# Editing a nanobody against a Cupriavidus HPr domain

The starting design was a 116-residue nanobody, modelled against a largely helical face of an HPr domain-containing protein from Cupriavidus.

Target: MSSPHGLQGRRATRLTTTASQFECNIQLSSNDCAADAKNVSEVMRLSARAGLRLRIQASGPDESVALRVICALLTD

Starting nanobody: QLQLVESGGGLVQAGGSMRLSCAASGSSFSDFEGWHRQAPGKQRELVAAIVNDRLVYDDSVKGRFTISRDNTKNTVYLQMNSLKVEDTAVYYCARDDISGEDPFYWGQGTQVTVSS

Nothing was measured in a lab: the structures were predicted, and the model's rating of each interface decided every outcome. Numbering runs sequentially along each chain, not by an antibody scheme.

In CDR1, D31 formed a salt bridge with target R14, and F32 lay against target T18 and V69. CDR2 covered the target from R68 to D76, while CDR3 spanned target R10 to Q21. The framework also took part, with H36 hydrogen-bonding to target Q21 and D59 pairing with target R68. All edits below were made in the nanobody.

## 1. F32Y+G100E

F32Y+G100E underperformed the start in silico, and the model could not place it reliably. Tyrosine added a hydroxyl near target T18 and V69, while glutamate replaced a flexible glycine whose backbone bonded to target R10. Either could have been responsible, and the start remained the incumbent.

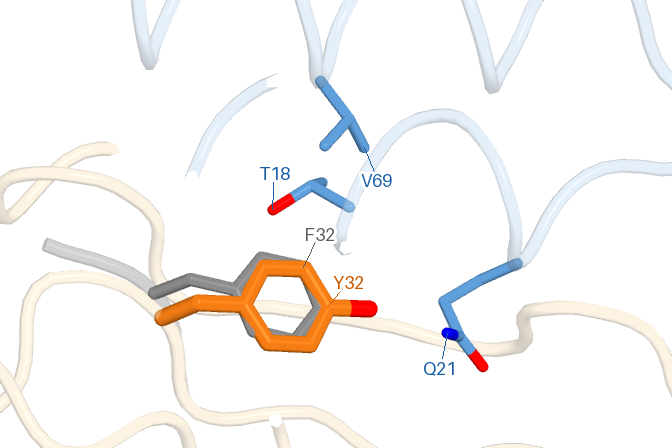
F32Y, with the old side chain gray, the new one orange, and target T18, Q21 and V69 blue. In every panel, a dashed line is a polar contact in that particular model; the description keeps to bonds found in a majority of the models.

## 2. R54K+D102P

With R54K+D102P, predicted affinity increased, and both edits were kept. K54 in CDR2 retained the contact with target A72 and added a hydrogen bond to T75. Position 102 had no consistent partner before or after, though proline may have stiffened CDR3. The gain came despite G100 losing its bond to target R10 and W106 leaving target Q21.

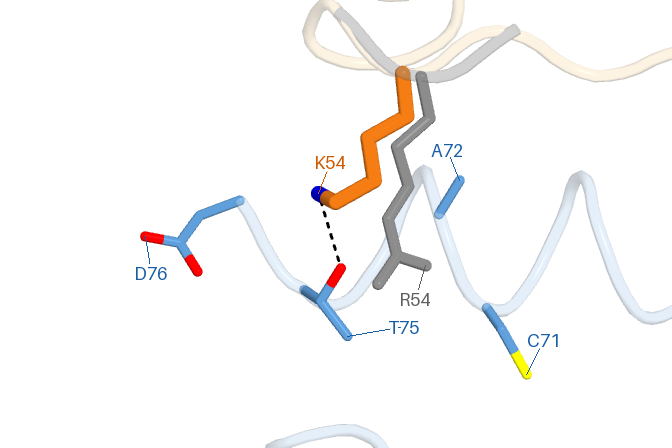
R54K beside target A72, T75 and D76.

## 3. V56L+Y57L+I98V

V56L+Y57L+I98V scored far below the incumbent, with no dependable binding mode. V56 had rested on target R68 and V69, Y57's backbone had bonded to that arginine, and I98 had engaged target R10 and R14. All three replacements were hydrophobic, so the trouble may have been shape.

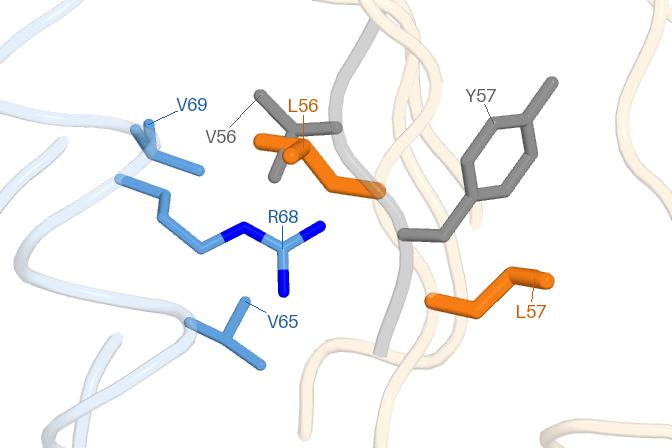
V56L+Y57L near target V65, R68 and V69.

## 4. D96T+I98T+F104L

D96T+I98T+F104L was superior by the score and became the incumbent. Position 96 traded a faint contact with target R14 for one with T18. T98 bonded through its backbone to target R14 instead of R10, L104 kept phenylalanine's contact with target Q21, and P103 came off target T13. These shifts did not clearly explain the gain.

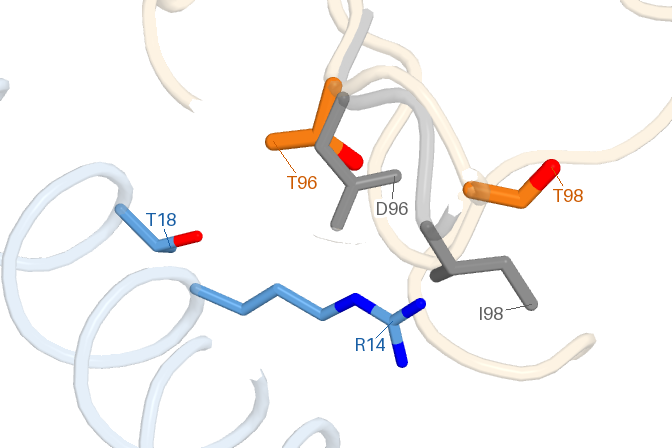
D96T+I98T with target R14 and T18.

## 5. D31E+K54I

Predicted affinity decreased sharply with D31E+K54I, and no convincing complex emerged. Glutamate kept the charge, but its extra length may have disturbed D31's fit against target R14 and L73. Isoleucine could not supply the hydrogen bond that K54 had made to the backbone of target T75.

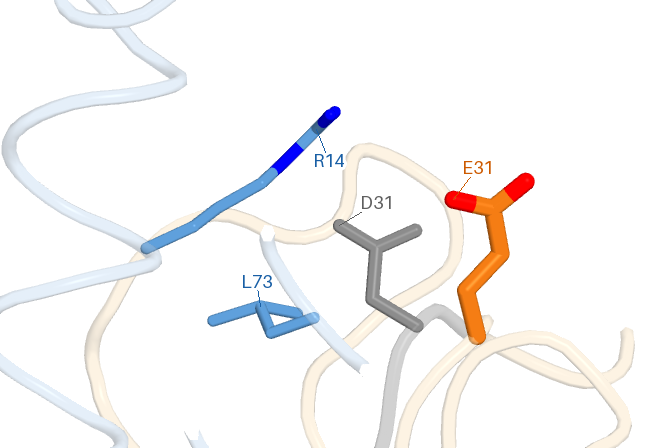
D31E laid onto the earlier design's pose, with target R14 and L73.

## 6. F32Y+T96N+T98S

F32Y+T96N+T98S was expected to be a much weaker binder, and its placement was uncertain. F32 had touched target T18, Q21 and V69, whereas T96 only grazed the surface and T98 bonded through its backbone. A second loss involving tyrosine cast suspicion on its hydroxyl without isolating it.

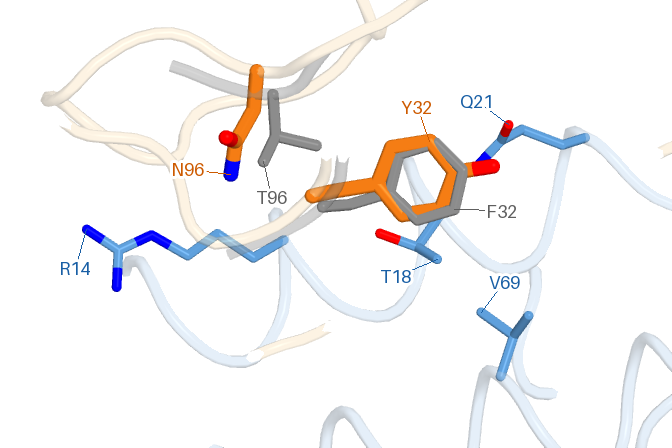
F32Y+T96N overlaid on the earlier pose, near target R14, T18, Q21 and V69.

## 7. K54R+T96D+L104F

K54R+T96D+L104F, which restored three starting residues, was far inferior by the score. The outgoing residues had met target A72, T75, Q21 and, faintly, T18. The model could not settle this variant on the target, although it had placed the start, so these residues' effects may have depended on the rest of CDR3.

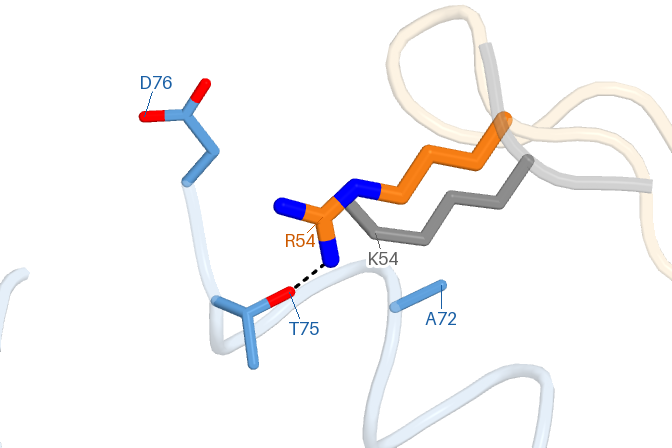
K54R next to target A72, T75 and D76.

## 8. N52Q+G100W

N52Q+G100W scored about level with the incumbent and was not kept. Q52 leaned on target L73, giving up asparagine's hydrogen bonds to the target backbone at A72 and L73. New contacts may have compensated: W100 lay against target G9 and R10 and made a backbone bond to T13, while K54 bonded to the backbone of target A72.

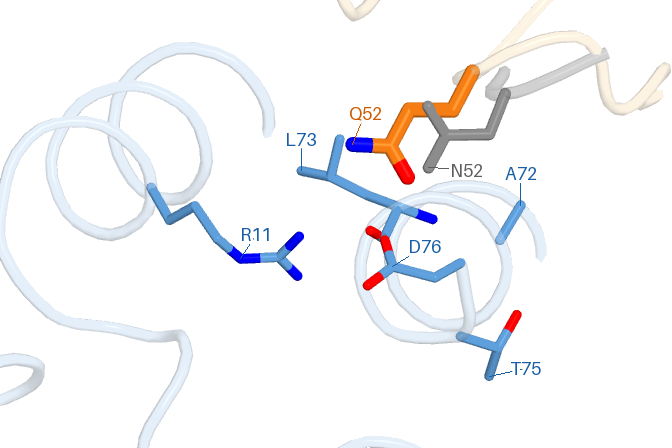
N52Q among target A72, L73, T75 and D76.

## 9. V51F+E101D

V51F+E101D underperformed by a wide margin in silico, leaving no trustworthy pose. V51 had nestled among target V69, A72 and L73, where an aromatic ring was plausibly too bulky. E101 had only brushed target R10, making it the less likely cause.

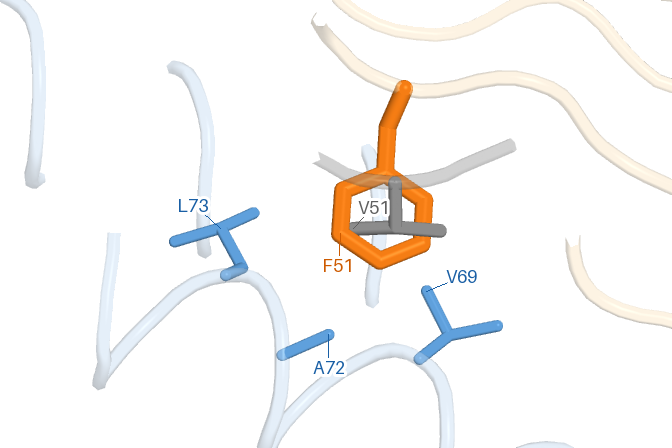
V51F against target V69, A72 and L73.

## 10. T98D+E101D

T98D+E101D left predicted affinity essentially unchanged, so the incumbent stayed. D98 preserved the backbone bond to target R14, and D101 skimmed target R10 and T13. Extra negative charge near these arginines brought no evident benefit. Tolerance of E101D here also pointed toward V51F as the previous variant's problem.

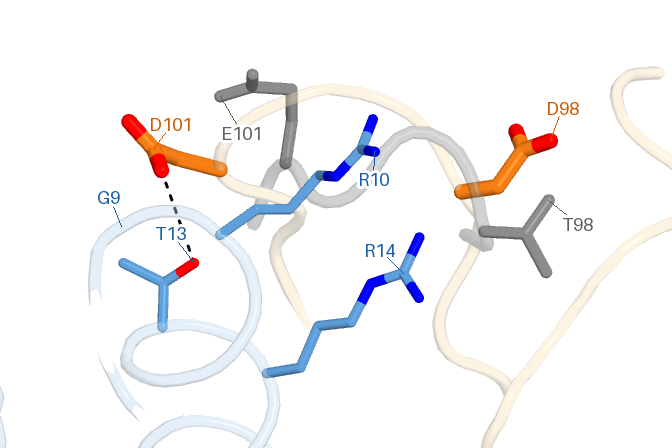
T98D+E101D near target R10, T13 and R14.

## 11. D31Q+D58V

D31Q+D58V fell far below the incumbent's score and could not be positioned with confidence. Neutral glutamine removed the charge behind D31's salt bridge to target R14, a likely cost. D58 had scarcely reached target V65, but valine there might have altered CDR2 itself.

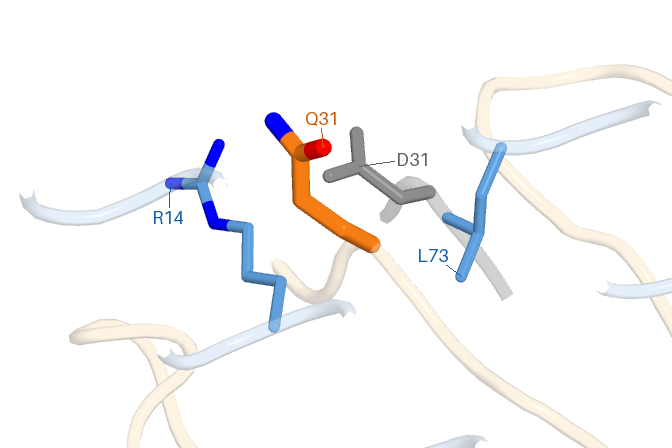
D31Q beside target R14 and L73.

## 12. V56S+Y57K+E101D

For V56S+Y57K+E101D, predicted affinity decreased steeply, and the binding mode was unresolved. Serine offered less hydrophobic surface where V56 had covered target R68 and V69, and lysine put a positive charge near that arginine. Both seemed likelier causes than the previously tolerated E101D.

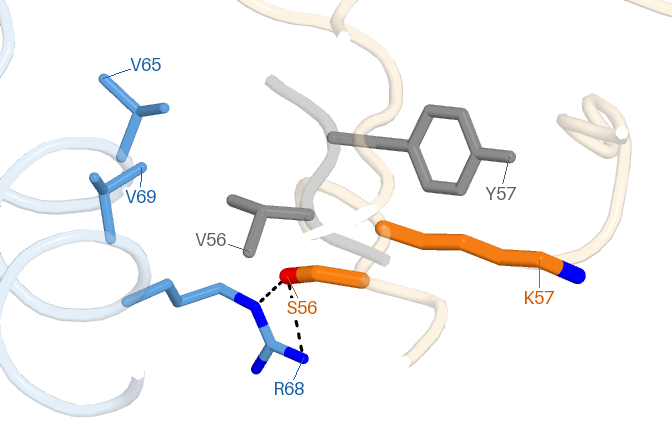
V56S+Y57K with target V65, R68 and V69.

## 13. A94L+G100S

A94L+G100S was greatly inferior by the score. L94 reached target Q21, where alanine had made no lasting contact, and S100 lost glycine's light touches on target R10, T13 and R14. Leucine may have crowded a site already shared by binder F32 and L104, or serine may have reshaped the loop.

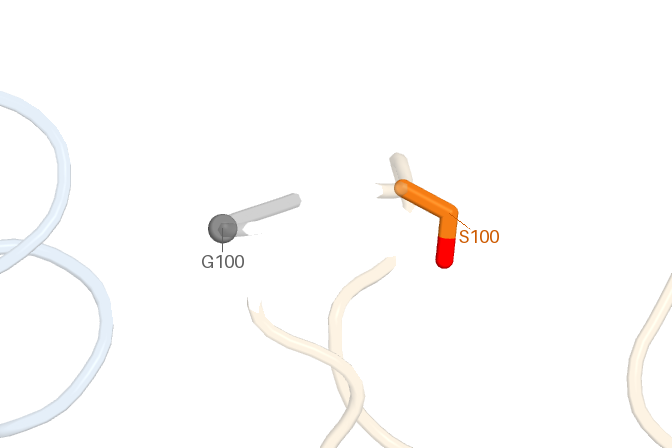
G100S, with the old binder laid onto the new pose and no target residue close enough to draw.

## 14. V51L+L104M

V51L+L104M was expected to be a far weaker binder, and no firm pose was found. Methionine put a more flexible chain where L104 had met target Q21. Leucine, like phenylalanine earlier, enlarged position 51, again suggesting limited room against target V69, A72 and L73.

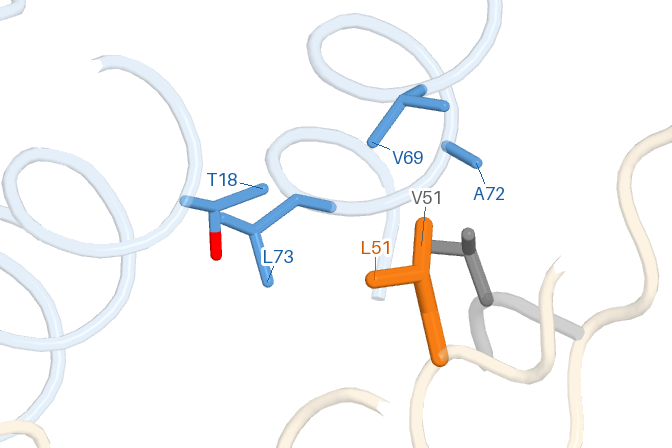
V51L facing target V69, A72 and L73.

## 15. S99R+L104K

In silico, S99R+L104K heavily underperformed the incumbent, without a credible placement. S99 had sat at the edge of target R10 and R14, where another arginine could have been repelled. Lysine also put a charge where L104 had offered target Q21 a nonpolar surface.

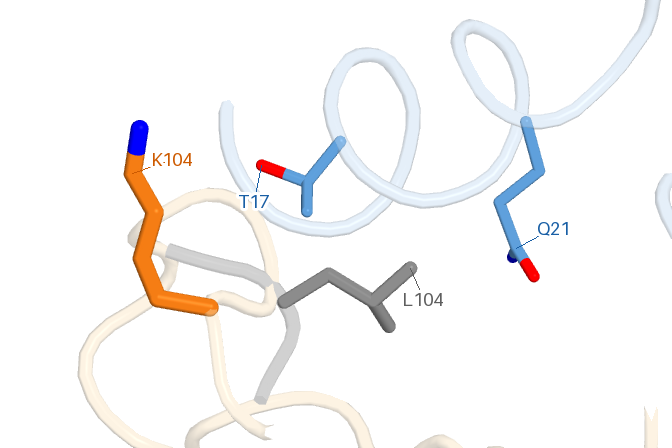
L104K superimposed on the earlier pose, with target T17 and Q21.

## 16. T98I+P103R

T98I+P103R scored above the incumbent and replaced it. The restored I98 lay against target R14 and bonded through its backbone to R10. G100 regained its own bond to target R10, and P102 now met target R14. R103, like proline, only grazed target T17, so the contacts suggested a better-seated CDR3 without separating the two edits.

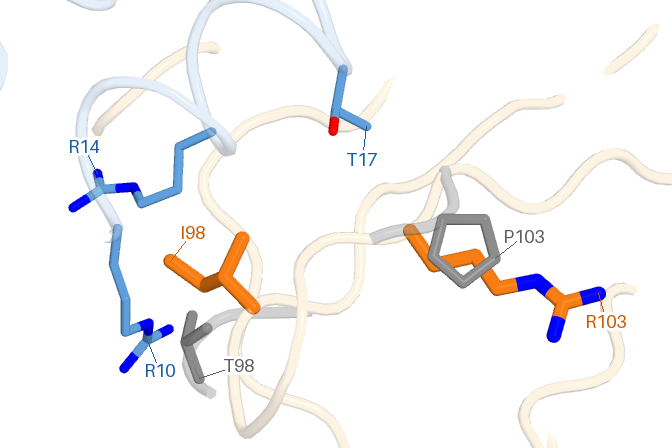
T98I+P103R alongside target R10, R14 and T17.

## 17. N52W+D58F

N52W+D58F brought a large decrease in predicted affinity and no reliable complex. N52 had bonded to the backbone of target L73 and touched D76, a compact polar arrangement that tryptophan probably could not reproduce. Phenylalanine meanwhile replaced a charge with bulk near target V65.

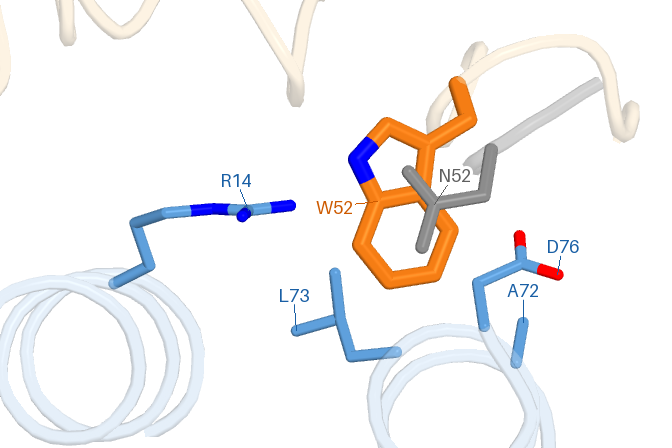
N52W near target A72, L73 and D76.

## 18. F32Y+N52D

F32Y+N52D scored far below the incumbent, with its orientation left in doubt. Unlike asparagine, aspartate's side chain could not donate a hydrogen bond to the backbone of target L73, and it may have repelled target D76. Tyrosine again added a hydroxyl where F32 had met target Q21 and V69.

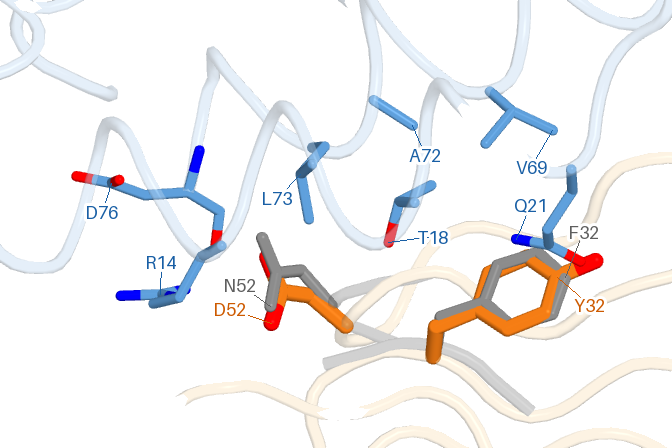
F32Y+N52D laid onto the earlier pose, with target Q21, V69, L73 and D76.

## What the predictions favored

The best design was variant 16, carrying R54K+D96T+D102P+P103R+F104L relative to the start. It scored far above the start, and its predicted interface was moderately confident.

Final nanobody: QLQLVESGGGLVQAGGSMRLSCAASGSSFSDFEGWHRQAPGKQRELVAAIVNDKLVYDDSVKGRFTISRDNTKNTVYLQMNSLKVEDTAVYYCARTDISGEPRLYWGQGTQVTVSS

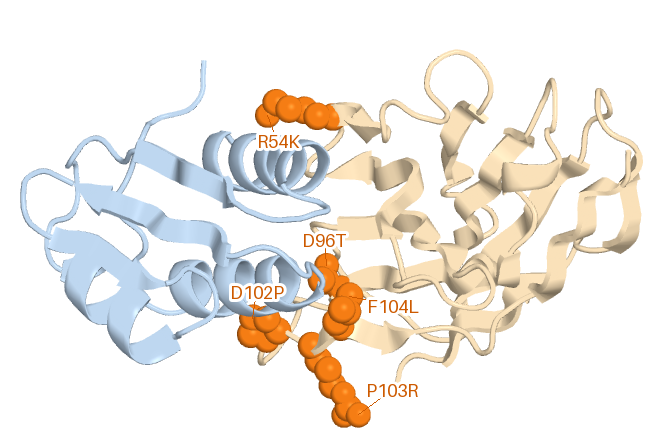
The final complex, with the target pale blue, the binder pale orange, and side chains that differ from the start as orange spheres.

Because edits always came in groups, preferences at single positions remained inferences. The predictions favored closely fitted hydrophobic residues around target V69, A72 and L73: phenylalanine at binder position 32 and small valines at 51 and 56. Framework L46 extended that surface to target F22 and V65.

Around this core, they favored acidic D31 and D59 opposite target R14 and R68, a small hydrogen-bond donor at 52, and lysine at 54. Polar H36 and nonpolar L104 shared target Q21. In CDR3, I98 and P102 rested on target R14, while the backbones of I98 and G100 held target R10.

The predictions argued against variants that enlarged position 51, put tyrosine at 32, altered D31 or V56, placed an acid or a large ring at 52, or added positive charge at 57, 99 or 104.